# Tuning a nanobody against a thiamine-binding protein domain

The starting design is a 120-residue nanobody that sits with its CDR2 and CDR3 loops against its target, a thiamine-binding protein domain-containing protein.

Target sequence: MSVLLQMAMFPTDKSESKSKEVSEVIKIIKDSGMNYQLTSMATIIETSTMKEALALVEKCYLRLEELGCSRVYATLNFDIRIGHENRLKTKIESVEKHIGEVSK

Starting design: QGQLVESGGGLVQPGGSLRLSCADAGSTSGIAGMGWYRQAPGKERELVARIWRVLGPDYADFVKGRFTISRDNAKSTLYLQMNSLKPEDTAMYYCAKRARVGRGRSEYYWGQGTRVTVSA

This is the structural model for those sequences.
Amino acid sequence: MSVLLQMAMFPTDKSESKSKEVSEVIKIIKDSGMNYQLTSMATIIETSTMKEALALVEKCYLRLEELGCSRVYATLNFDIRIGHENRLKTKIESVEKHIGEVSK
Amino acid sequence: QGQLVESGGGLVQPGGSLRLSCADAGSTSGIAGMGWYRQAPGKERELVARIWRVLGPDYADFVKGRFTISRDNAKSTLYLQMNSLKPEDTAMYYCAKRARVGRGRSEYYWGQGTRVTVSA
């Protein structure tokens, strides 16, 4: 199973310290061992189960709570496919088969 | 990446116990998790138990509290304590680690396996 999660998560009650809190969320994703890609608007994460994806989301939120954030905004978009794997790579490769190399 | 060495398998009666060990002589940097998988003849390899560094332990449903995974970081060794063993637990048991290989990418690295036989 391949669970793609597009996530943006950040505090809405902070000023400059916001970039530090967002970096802490990204560090949790980086250290999780899940394949991921940081983009300018969101982080794309691939897990093999929905349980792993949801546990990672909760861990990221709890970190912000630990840092004293009193209001958090998050968007979560899921694309789930049974019997698939490595879709972070293969979705891009499928486009490249049709139009050649893309920025990534 | 052939640096994982399992031990502790063997023959045991139903209801018995074994402790599997997995020594990791490789790099400790970038390891996100370690786990135990098993494969019985004619079946696919399946997760038994895994420790994610960030997310903690995760057990397959069939374990039902009988097995406990643990890691001794000082010895770079992963353990699986197996209690209340059943004939259905007969399989080759593999250690695996998940380690970062590049930007945002990780891969699994596998040991050679240790055999567990539970026979009446």
């Amino acid at each position: 199973m391949s669970v793609l999660l597009q996530m943006a998560m950040f505090p809405t009650d902070k000023s400059e310290s916001k970039s530090k809190e967002v970096s802490e969320v990204i560090k949790i994703i980086k250290d999780s061992g899940m394949n991921y890609q940081l983009t300018s608007m969101a982080t794309i994460i691939e897990t093999s189960t929905m349980k792993e994806a949801l546990a990672l989301v909760e861990k990221c939120y709890l970190r912000l709570e630990e840092l004293g954030c009193s209001r958090v905004y998050a968007t979560l978009n899921f694309d789930i496919r049974i019997g698939h794997e490595n879709r972070l790579k293969t979705k891009i490769e499928s486009v490249e088969k049709h139009i050649g190399e893309v920025s990534k | 990446q052939g640096q994982l060495v399992e031990s502790g398998g063997g023959l045991v009666q139903p209801g018995g116990s074994l402790r599997l060990s997995c020594a990791d002589a490789g790099s400790t940097s970038g390891i996100a998790g370690m786990g135990w998988y098993r494969q019985a003849p004619g079946k696919e390899r399946e997760l038994v138990a895994r420790i994610w560094r960030v997310l903690g332990p995760d057990y397959a449903d069939f374990v039902k509290g009988r097995f406990t995974i643990s890691r001794d970081n000082a010895k770079s060794t992963l353990y699986l304590q197996m209690n209340s063993l059943k004939p259905e637990d007969t399989a080759m048991y593999y250690c695996a680690k998940r380690a970062r290989v590049g930007r945002g990418r990780s891969e699994y690295y596998w040991g050679q396996g240790t055999r567990v036989t539970v026979s009446a």

Residues are numbered sequentially along each chain, not by an antibody scheme. CDR2 rests on the target's helices, around Asp31 and from Lys51 to Lys59. CDR3 follows the target's Gly33–Asn35 loop into the strand at Tyr36 and also reaches Lys89.

Nothing here has been assayed: all structures and effects on binding are a model's predictions. Each design is made from the running best and compared with it.

## 1. Positions 52 and 105

Do asparagine in place of Trp52 (CDR2) and leucine in place of Arg105 (CDR3) hurt predicted binding?

Result: No, they are predicted to help.

Leu105 gives up arginine's hydrogen bond to target Asn86 but still lies against Asn35 and Lys89. Removing a positive charge beside that lysine may be favorable. Asn52 trades tryptophan's contact with target Met34 for a hydrogen bond to the Ser32 backbone. Either edit could be responsible, and both carry forward.

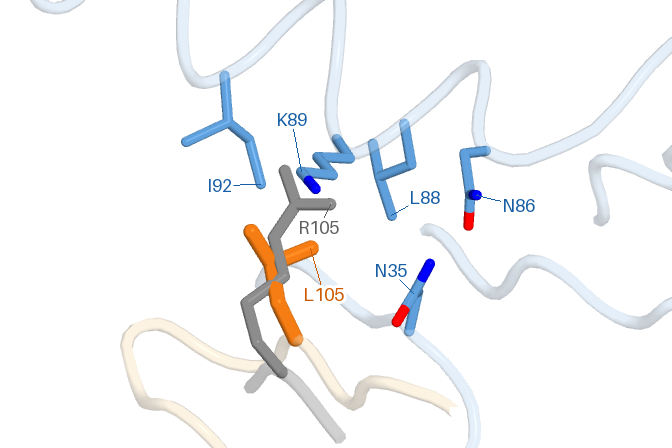
Leucine in place of Arg105 near target Asn35, Asn86 and Lys89, with the old side chain gray, the new one orange and target residues blue. Only one of the repeated predictions is pictured each time, with dashes for its possible hydrogen bonds; the text counts only contacts that most of the models share.

## 2. Positions 32 and 54

Should threonine in place of Ala32 (CDR1), with tyrosine in place of Val54 (CDR2), be avoided?

Result: Yes, predicted binding drops sharply.

Val54 nestles against target Asp31, Ser32 and Lys59, while the binder's Ala32 only grazes target residues 31 to 33. Larger side chains may crowd this patch, but the variant cannot be placed reliably enough to tell.

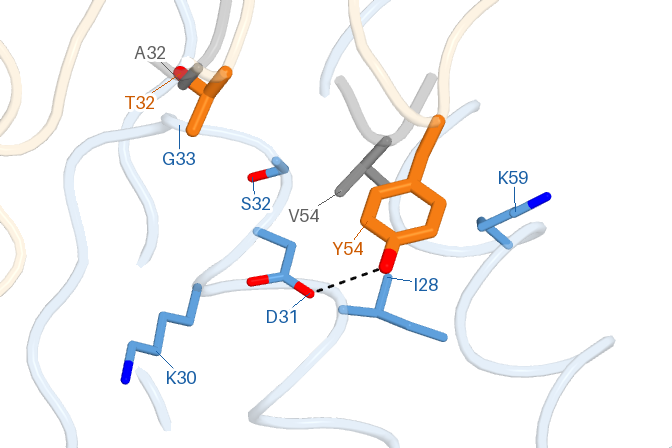
Tyrosine in place of Val54 and threonine in place of Ala32, near target Asp31, Ser32 and Lys59.

## 3. Positions 52 and 100

Do tryptophan in place of Asn52 and isoleucine in place of Arg100 (CDR3) weaken or strengthen modelled binding?

Result: They strengthen it in the model.

The restored Trp52 loses asparagine's bond to target Ser32, but covers Met34 and hydrogen-bonds to Glu52. Ile100 leans on target Asp31, giving up arginine's hydrogen bonds to the Lys30 and Met34 backbones and its contact with Gly33 and Tyr36. The binder's Arg98 also regains a hydrogen bond to target Asn35. The credit cannot be divided, and both edits join the running best.

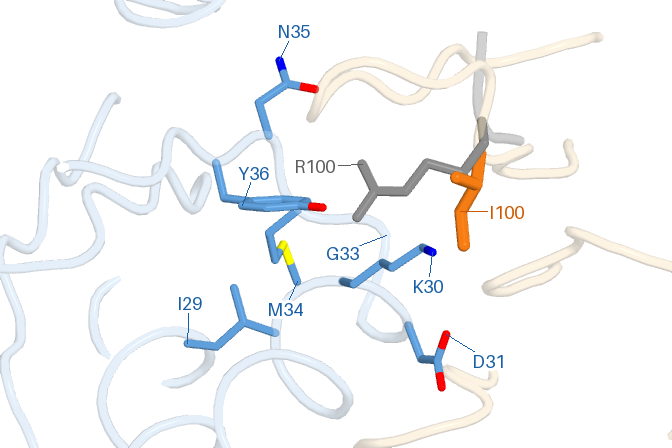
Isoleucine in place of Arg100, near target Lys30, Asp31 and Tyr36.

## 4. Positions 58 and 104

Is the effect on computed affinity of proline in place of both Asp58 (CDR2) and Gly104 (CDR3) positive, negative or null?

Result: Strongly negative, as computed.

Asp58 forms a salt bridge with target Lys51, and Gly104 makes a backbone-to-backbone hydrogen bond with target Tyr36. Proline restricts the backbone and has no amide hydrogen, so it could disturb either loop. No dependable structure emerges to confirm this.

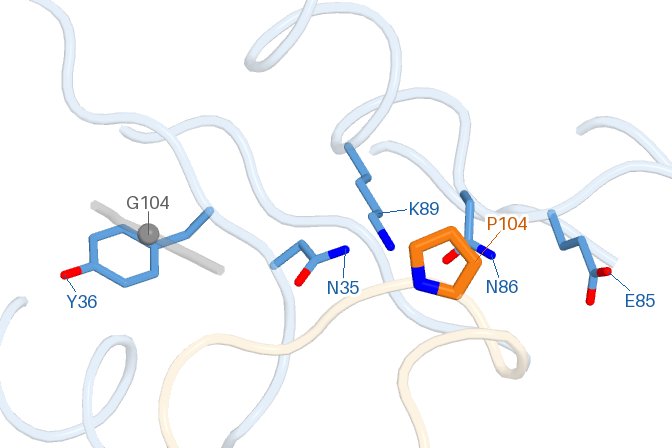
Proline in place of Gly104, laid onto the earlier design's pose near target Asn35 and Tyr36.

## 5. Positions 32 and 103

True or false: valine in place of Ala32 and proline in place of Arg103 (CDR3) would cost some predicted binding.

Result: True, and the predicted loss is large.

Val32 presses closer than alanine to target Asp31 and Gly33. Arg103 only brushes target Tyr36, Ile92 and Glu96, and proline makes no lasting contact. Nearby, Ile100 leaves target Asp31, Leu105 leaves target Asn35, and Ser106 loses its hydrogen bond to target Gly33, suggesting that one or both edits unsettle CDR3.

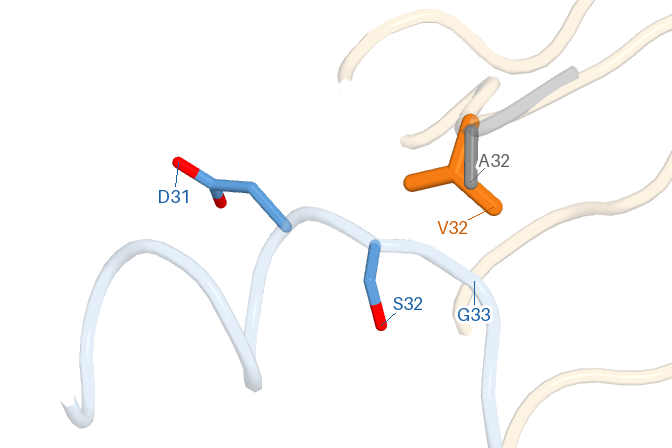
Valine in place of Ala32, beside target Asp31, Ser32 and Gly33.

## 6. Positions 58 and 106

Are phenylalanine in place of Asp58 and alanine in place of Ser106 (CDR3) harmful or helpful?

Result: Helpful, according to the prediction.

Asp58 pairs with target Lys51 but also sits near the like-charged Glu52. Phe58 instead lies across both residues and target Ala55, plausibly replacing repulsion with nonpolar contact. Ala106 loses serine's hydrogen bond to target Gly33, yet stays against it and keeps a backbone hydrogen bond to Asn35.

Elsewhere, the binder's Trp52 and Leu55 broaden their contacts, while Arg53 loses its salt bridge to target Asp31. Neither edit is tested alone, and both carry forward.

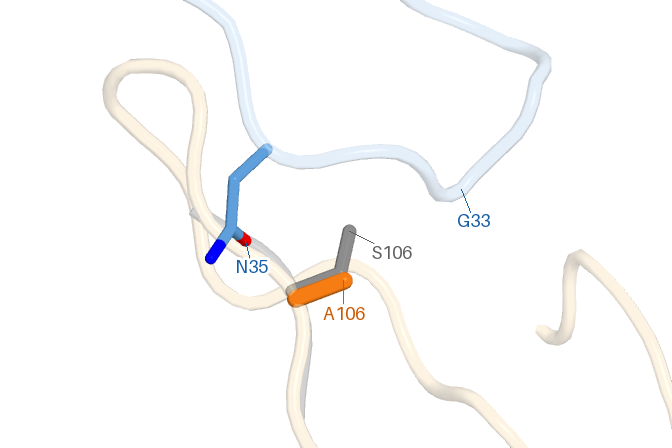
Alanine in place of Ser106, beside target Gly33 and Asn35.

## 7. Positions 58 and 98

Do glutamate in place of Phe58 and glutamine in place of Arg98 (CDR3) hurt predicted binding?

Result: Yes, they are predicted to hurt it badly.

Glutamate probably returns a negative charge to the neighborhood of target Glu52. Glutamine may fail to reproduce Arg98's hydrogen bonds to target Asn35 and the Gly33 backbone. Both ideas are inferences, since the variant's position is uncertain.

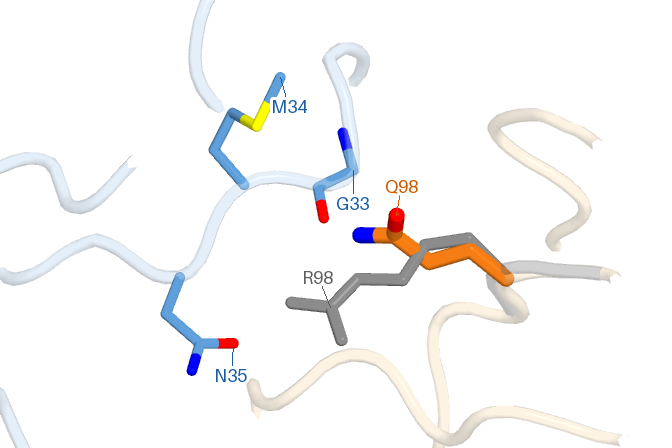
Glutamine in place of Arg98, laid onto the earlier design's pose near target Gly33 and Asn35.

## 8. Positions 104 and 105

Should leucine in place of Gly104, with glycine in place of Leu105, be avoided?

Result: Yes, modelled binding drops.

After this swap, neither position holds on to the target. Gly104's backbone bond to target Tyr36 disappears, as does Leu105's contact with target Asn35 and Lys89. The binder's Ala106 also loses its bond to Asn35. The order of these residues appears to matter, and design 6 remains the running best.

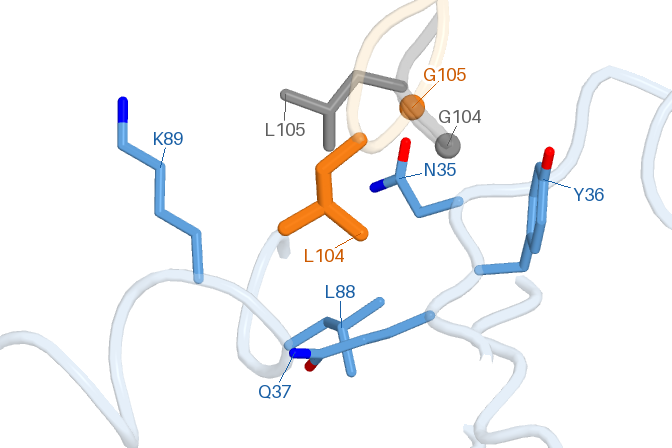
Leucine in place of Gly104 and glycine in place of Leu105, near target Asn35, Tyr36 and Lys89.

## 9. Positions 52 and 55

Do tyrosine in place of Trp52 and valine in place of Leu55 (CDR2) weaken or strengthen predicted binding?

Result: They weaken it greatly in the model.

Trp52 spans target Gly33, Met34 and Glu52, while Leu55 reaches target Ala55, Leu56 and Lys59. Both replacements look conservative, but they are smaller and may leave these surfaces poorly covered. The model finds no convincing arrangement for the complex.

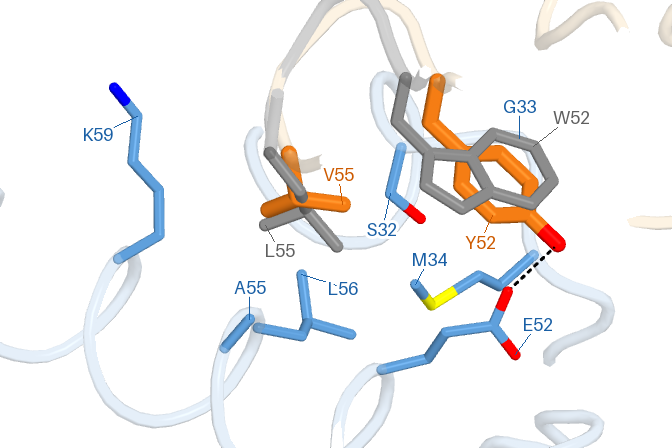
Tyrosine in place of Trp52 and valine in place of Leu55, near target Met34, Glu52 and Leu56.

## 10. Positions 98 and 105

Is the effect on computed affinity of threonine in place of Arg98 and histidine in place of Leu105 positive, negative or null?

Result: Negative, by a wide computed margin.

Thr98 merely skims target Gly33, without arginine's hydrogen bonds. His105 hardly meets target Asn35 and loses leucine's contact with Lys89. A new hydrogen bond from Arg50 to target Ser48 apparently cannot make up for the looser CDR3.

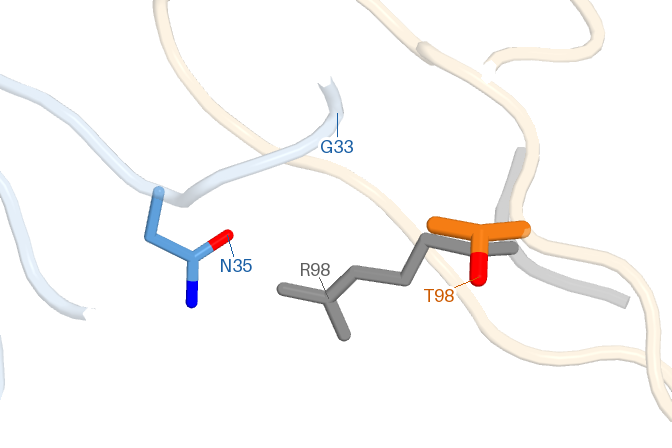
Threonine in place of Arg98, near target Gly33 and Asn35.

## 11. Positions 52 and 98

True or false: asparagine in place of Trp52 and tyrosine in place of Arg98 would cost some predicted binding.

Result: True, much predicted binding is lost.

Asn52 again bonds to the target's Ser32 backbone, abandoning tryptophan's broader footprint. Tyr98 touches target Gly33 but lacks arginine's hydrogen bonds. Because Asn52 also appears in the improved design 1, suspicion leans toward position 98, although the surrounding sequence differs.

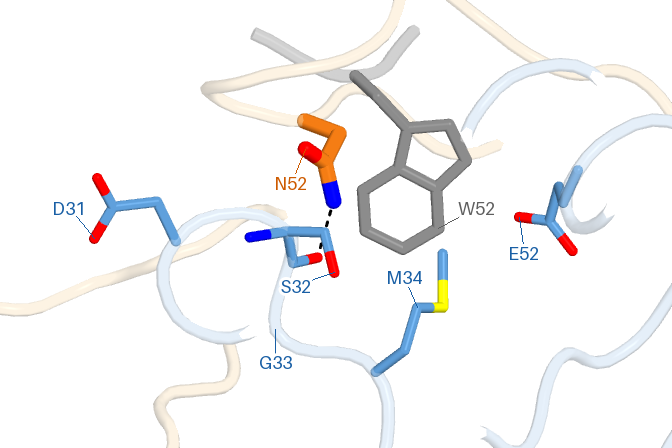
Asparagine in place of Trp52, near target Ser32, Met34 and Glu52.

## 12. Positions 50 and 98

Are glutamine in place of Arg50 (CDR2) and leucine in place of Arg98 harmful or helpful?

Result: Very harmful, the model predicts.

Neutral glutamine cannot keep Arg50's salt bridge with target Glu52, and leucine's side chain cannot hydrogen-bond to target Gly33 or Asn35. Each loop presumably loses a polar anchor, though the modelled complex is too uncertain to show new contacts.

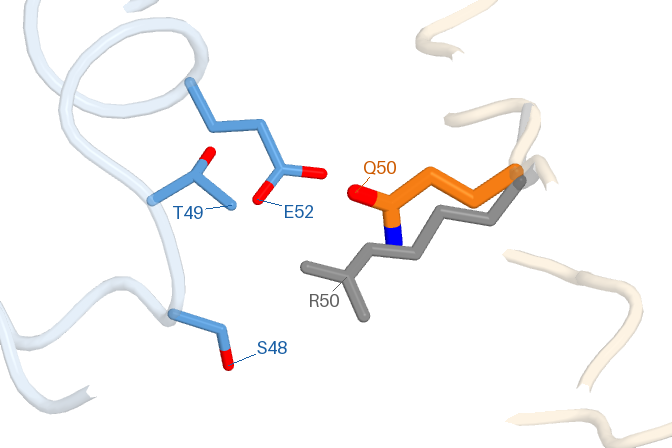
Glutamine in place of Arg50, laid onto the earlier design's pose near target Ser48, Thr49 and Glu52.

## 13. Positions 50 and 54

Do glutamate in place of Arg50 and tryptophan in place of Val54 hurt predicted binding?

Result: Yes, the predicted damage is severe.

The nanobody settles differently. Glu50 pairs with target Lys59, whereas arginine pairs with Glu52. Trp54 lies on target Lys51 and Ala55, away from valine's site at Asp31, Ser32 and Lys59. The reversed charge, the added bulk or both may drive the move.

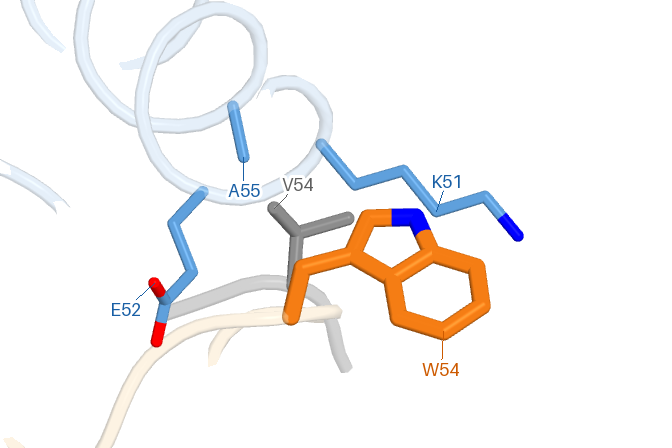
Tryptophan in place of Val54 near target Lys51, Glu52 and Ala55, with the old binder laid onto the new pose.

## 14. Positions 52 and 104

Should histidine in place of Trp52, with methionine in place of Gly104, be avoided?

Result: Yes, expected binding falls steeply.

Histidine offers a smaller ring to target Met34 and Glu52. Methionine may disfavor the backbone shape that lets Gly104 pair with target Tyr36. Without a trustworthy structure, the cause stays open.

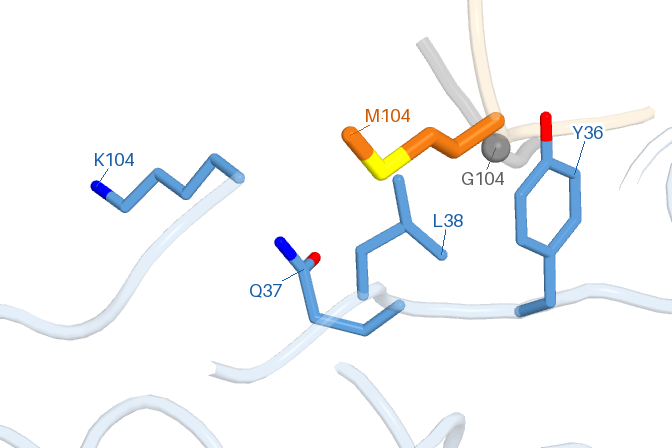
Methionine in place of Gly104, near target Tyr36, Gln37 and Leu38.

## 15. Positions 32 and 52

Does histidine in place of both Ala32 and Trp52 weaken or strengthen modelled binding?

Result: It weakens modelled binding substantially.

The same ring may be too large where alanine skirts target Asp31 to Gly33, and too small where tryptophan covers target Met34. The model cannot settle on a placement, so the new contacts are unknown.

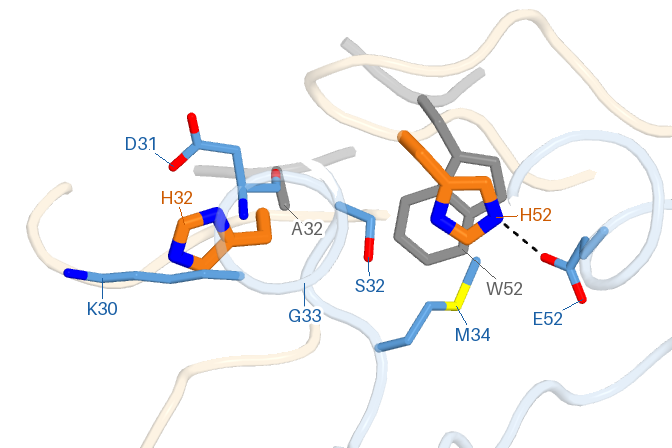
Histidine in place of Trp52 and Ala32, near target Asp31, Gly33, Met34 and Glu52.

## 16. Positions 32 and 105

Is the effect on predicted affinity of serine in place of Ala32 and phenylalanine in place of Leu105 positive, negative or null?

Result: The prediction is heavily negative.

The new serine sits closer than alanine to target Gly33. Phe105 keeps target Lys89 but exchanges Asn35 for Leu88. Ile100 shifts from target Asp31 to Gly33, which Ala106 leaves, and Arg53 recovers its salt bridge. These mixed changes do not readily explain so large a loss.

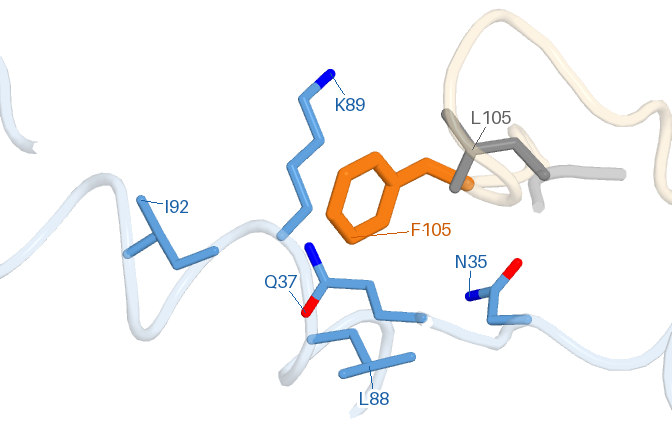
Phenylalanine in place of Leu105, near target Asn35, Leu88 and Lys89.

## 17. Positions 104 and 105

True or false: tyrosine in place of Gly104 and glutamate in place of Leu105 would cost some predicted binding.

Result: True, predicted binding declines.

Tyr104 makes only glancing contact with target Tyr36, without glycine's backbone bond. Glu105 might seem a natural partner for target Lys89, but it loses leucine's contacts and forms no stable ones. The binder's Trp52, Arg98 and Ala106 also stop resting against target Gly33.

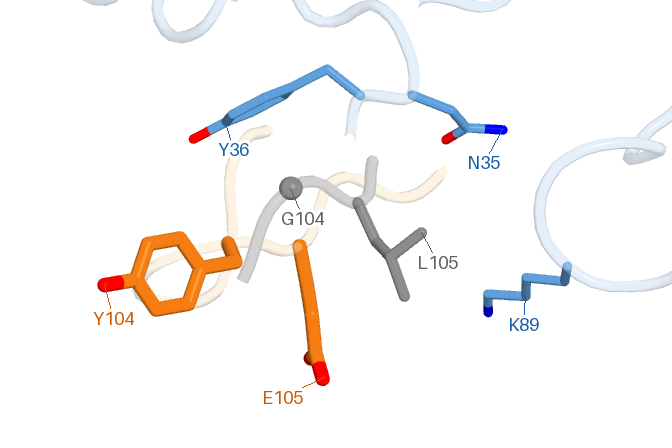
Tyrosine in place of Gly104 and glutamate in place of Leu105, near target Asn35, Tyr36 and Lys89.

## The best design

Design 6 is the overall best, with a confidently modelled interface and far better predicted binding than the start. It differs from the start by Phe58, Ile100, Leu105 and Ala106.

Final sequence: QGQLVESGGGLVQPGGSLRLSCADAGSTSGIAGMGWYRQAPGKERELVARIWRVLGPFYADFVKGRFTISRDNAKSTLYLQMNSLKPEDTAMYYCAKRAIVGRGLAEYYWGQGTRVTVSA

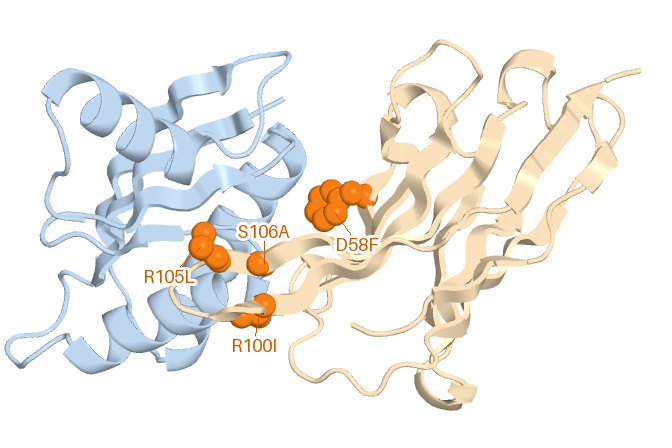
The final complex, with the target pale blue, the binder pale orange and side chains that differ from the start as orange spheres.

## What this target wants

Every design changes a pair of residues, so preferences at single positions are inferences.

Against the target's helices, the predictions favor a largely hydrophobic CDR2: a broad tryptophan at 52, a compact valine at 54, leucine at 55 and phenylalanine at 58. Complementary charges border this patch, with Arg50 meeting target Glu52 and framework Asp61 meeting target Lys51.

Along the target's Gly33–Tyr36 stretch, they favor hydrogen bonds from the long Arg98 side chain and from the backbones of Gly104 and a small residue at 106. Aliphatic side chains complete CDR3, with Ile100 on target Asp31 and Leu105 against target Asn35 and Lys89.

The predictions disfavor designs that enlarge the binder's Ala32 or Val54, put proline at 103, place an acid at 50, 58 or 105, or shrink Trp52 once the other favored residues are present. Every design that replaces Arg98 or Gly104 is also predicted to bind less well, so both are best kept.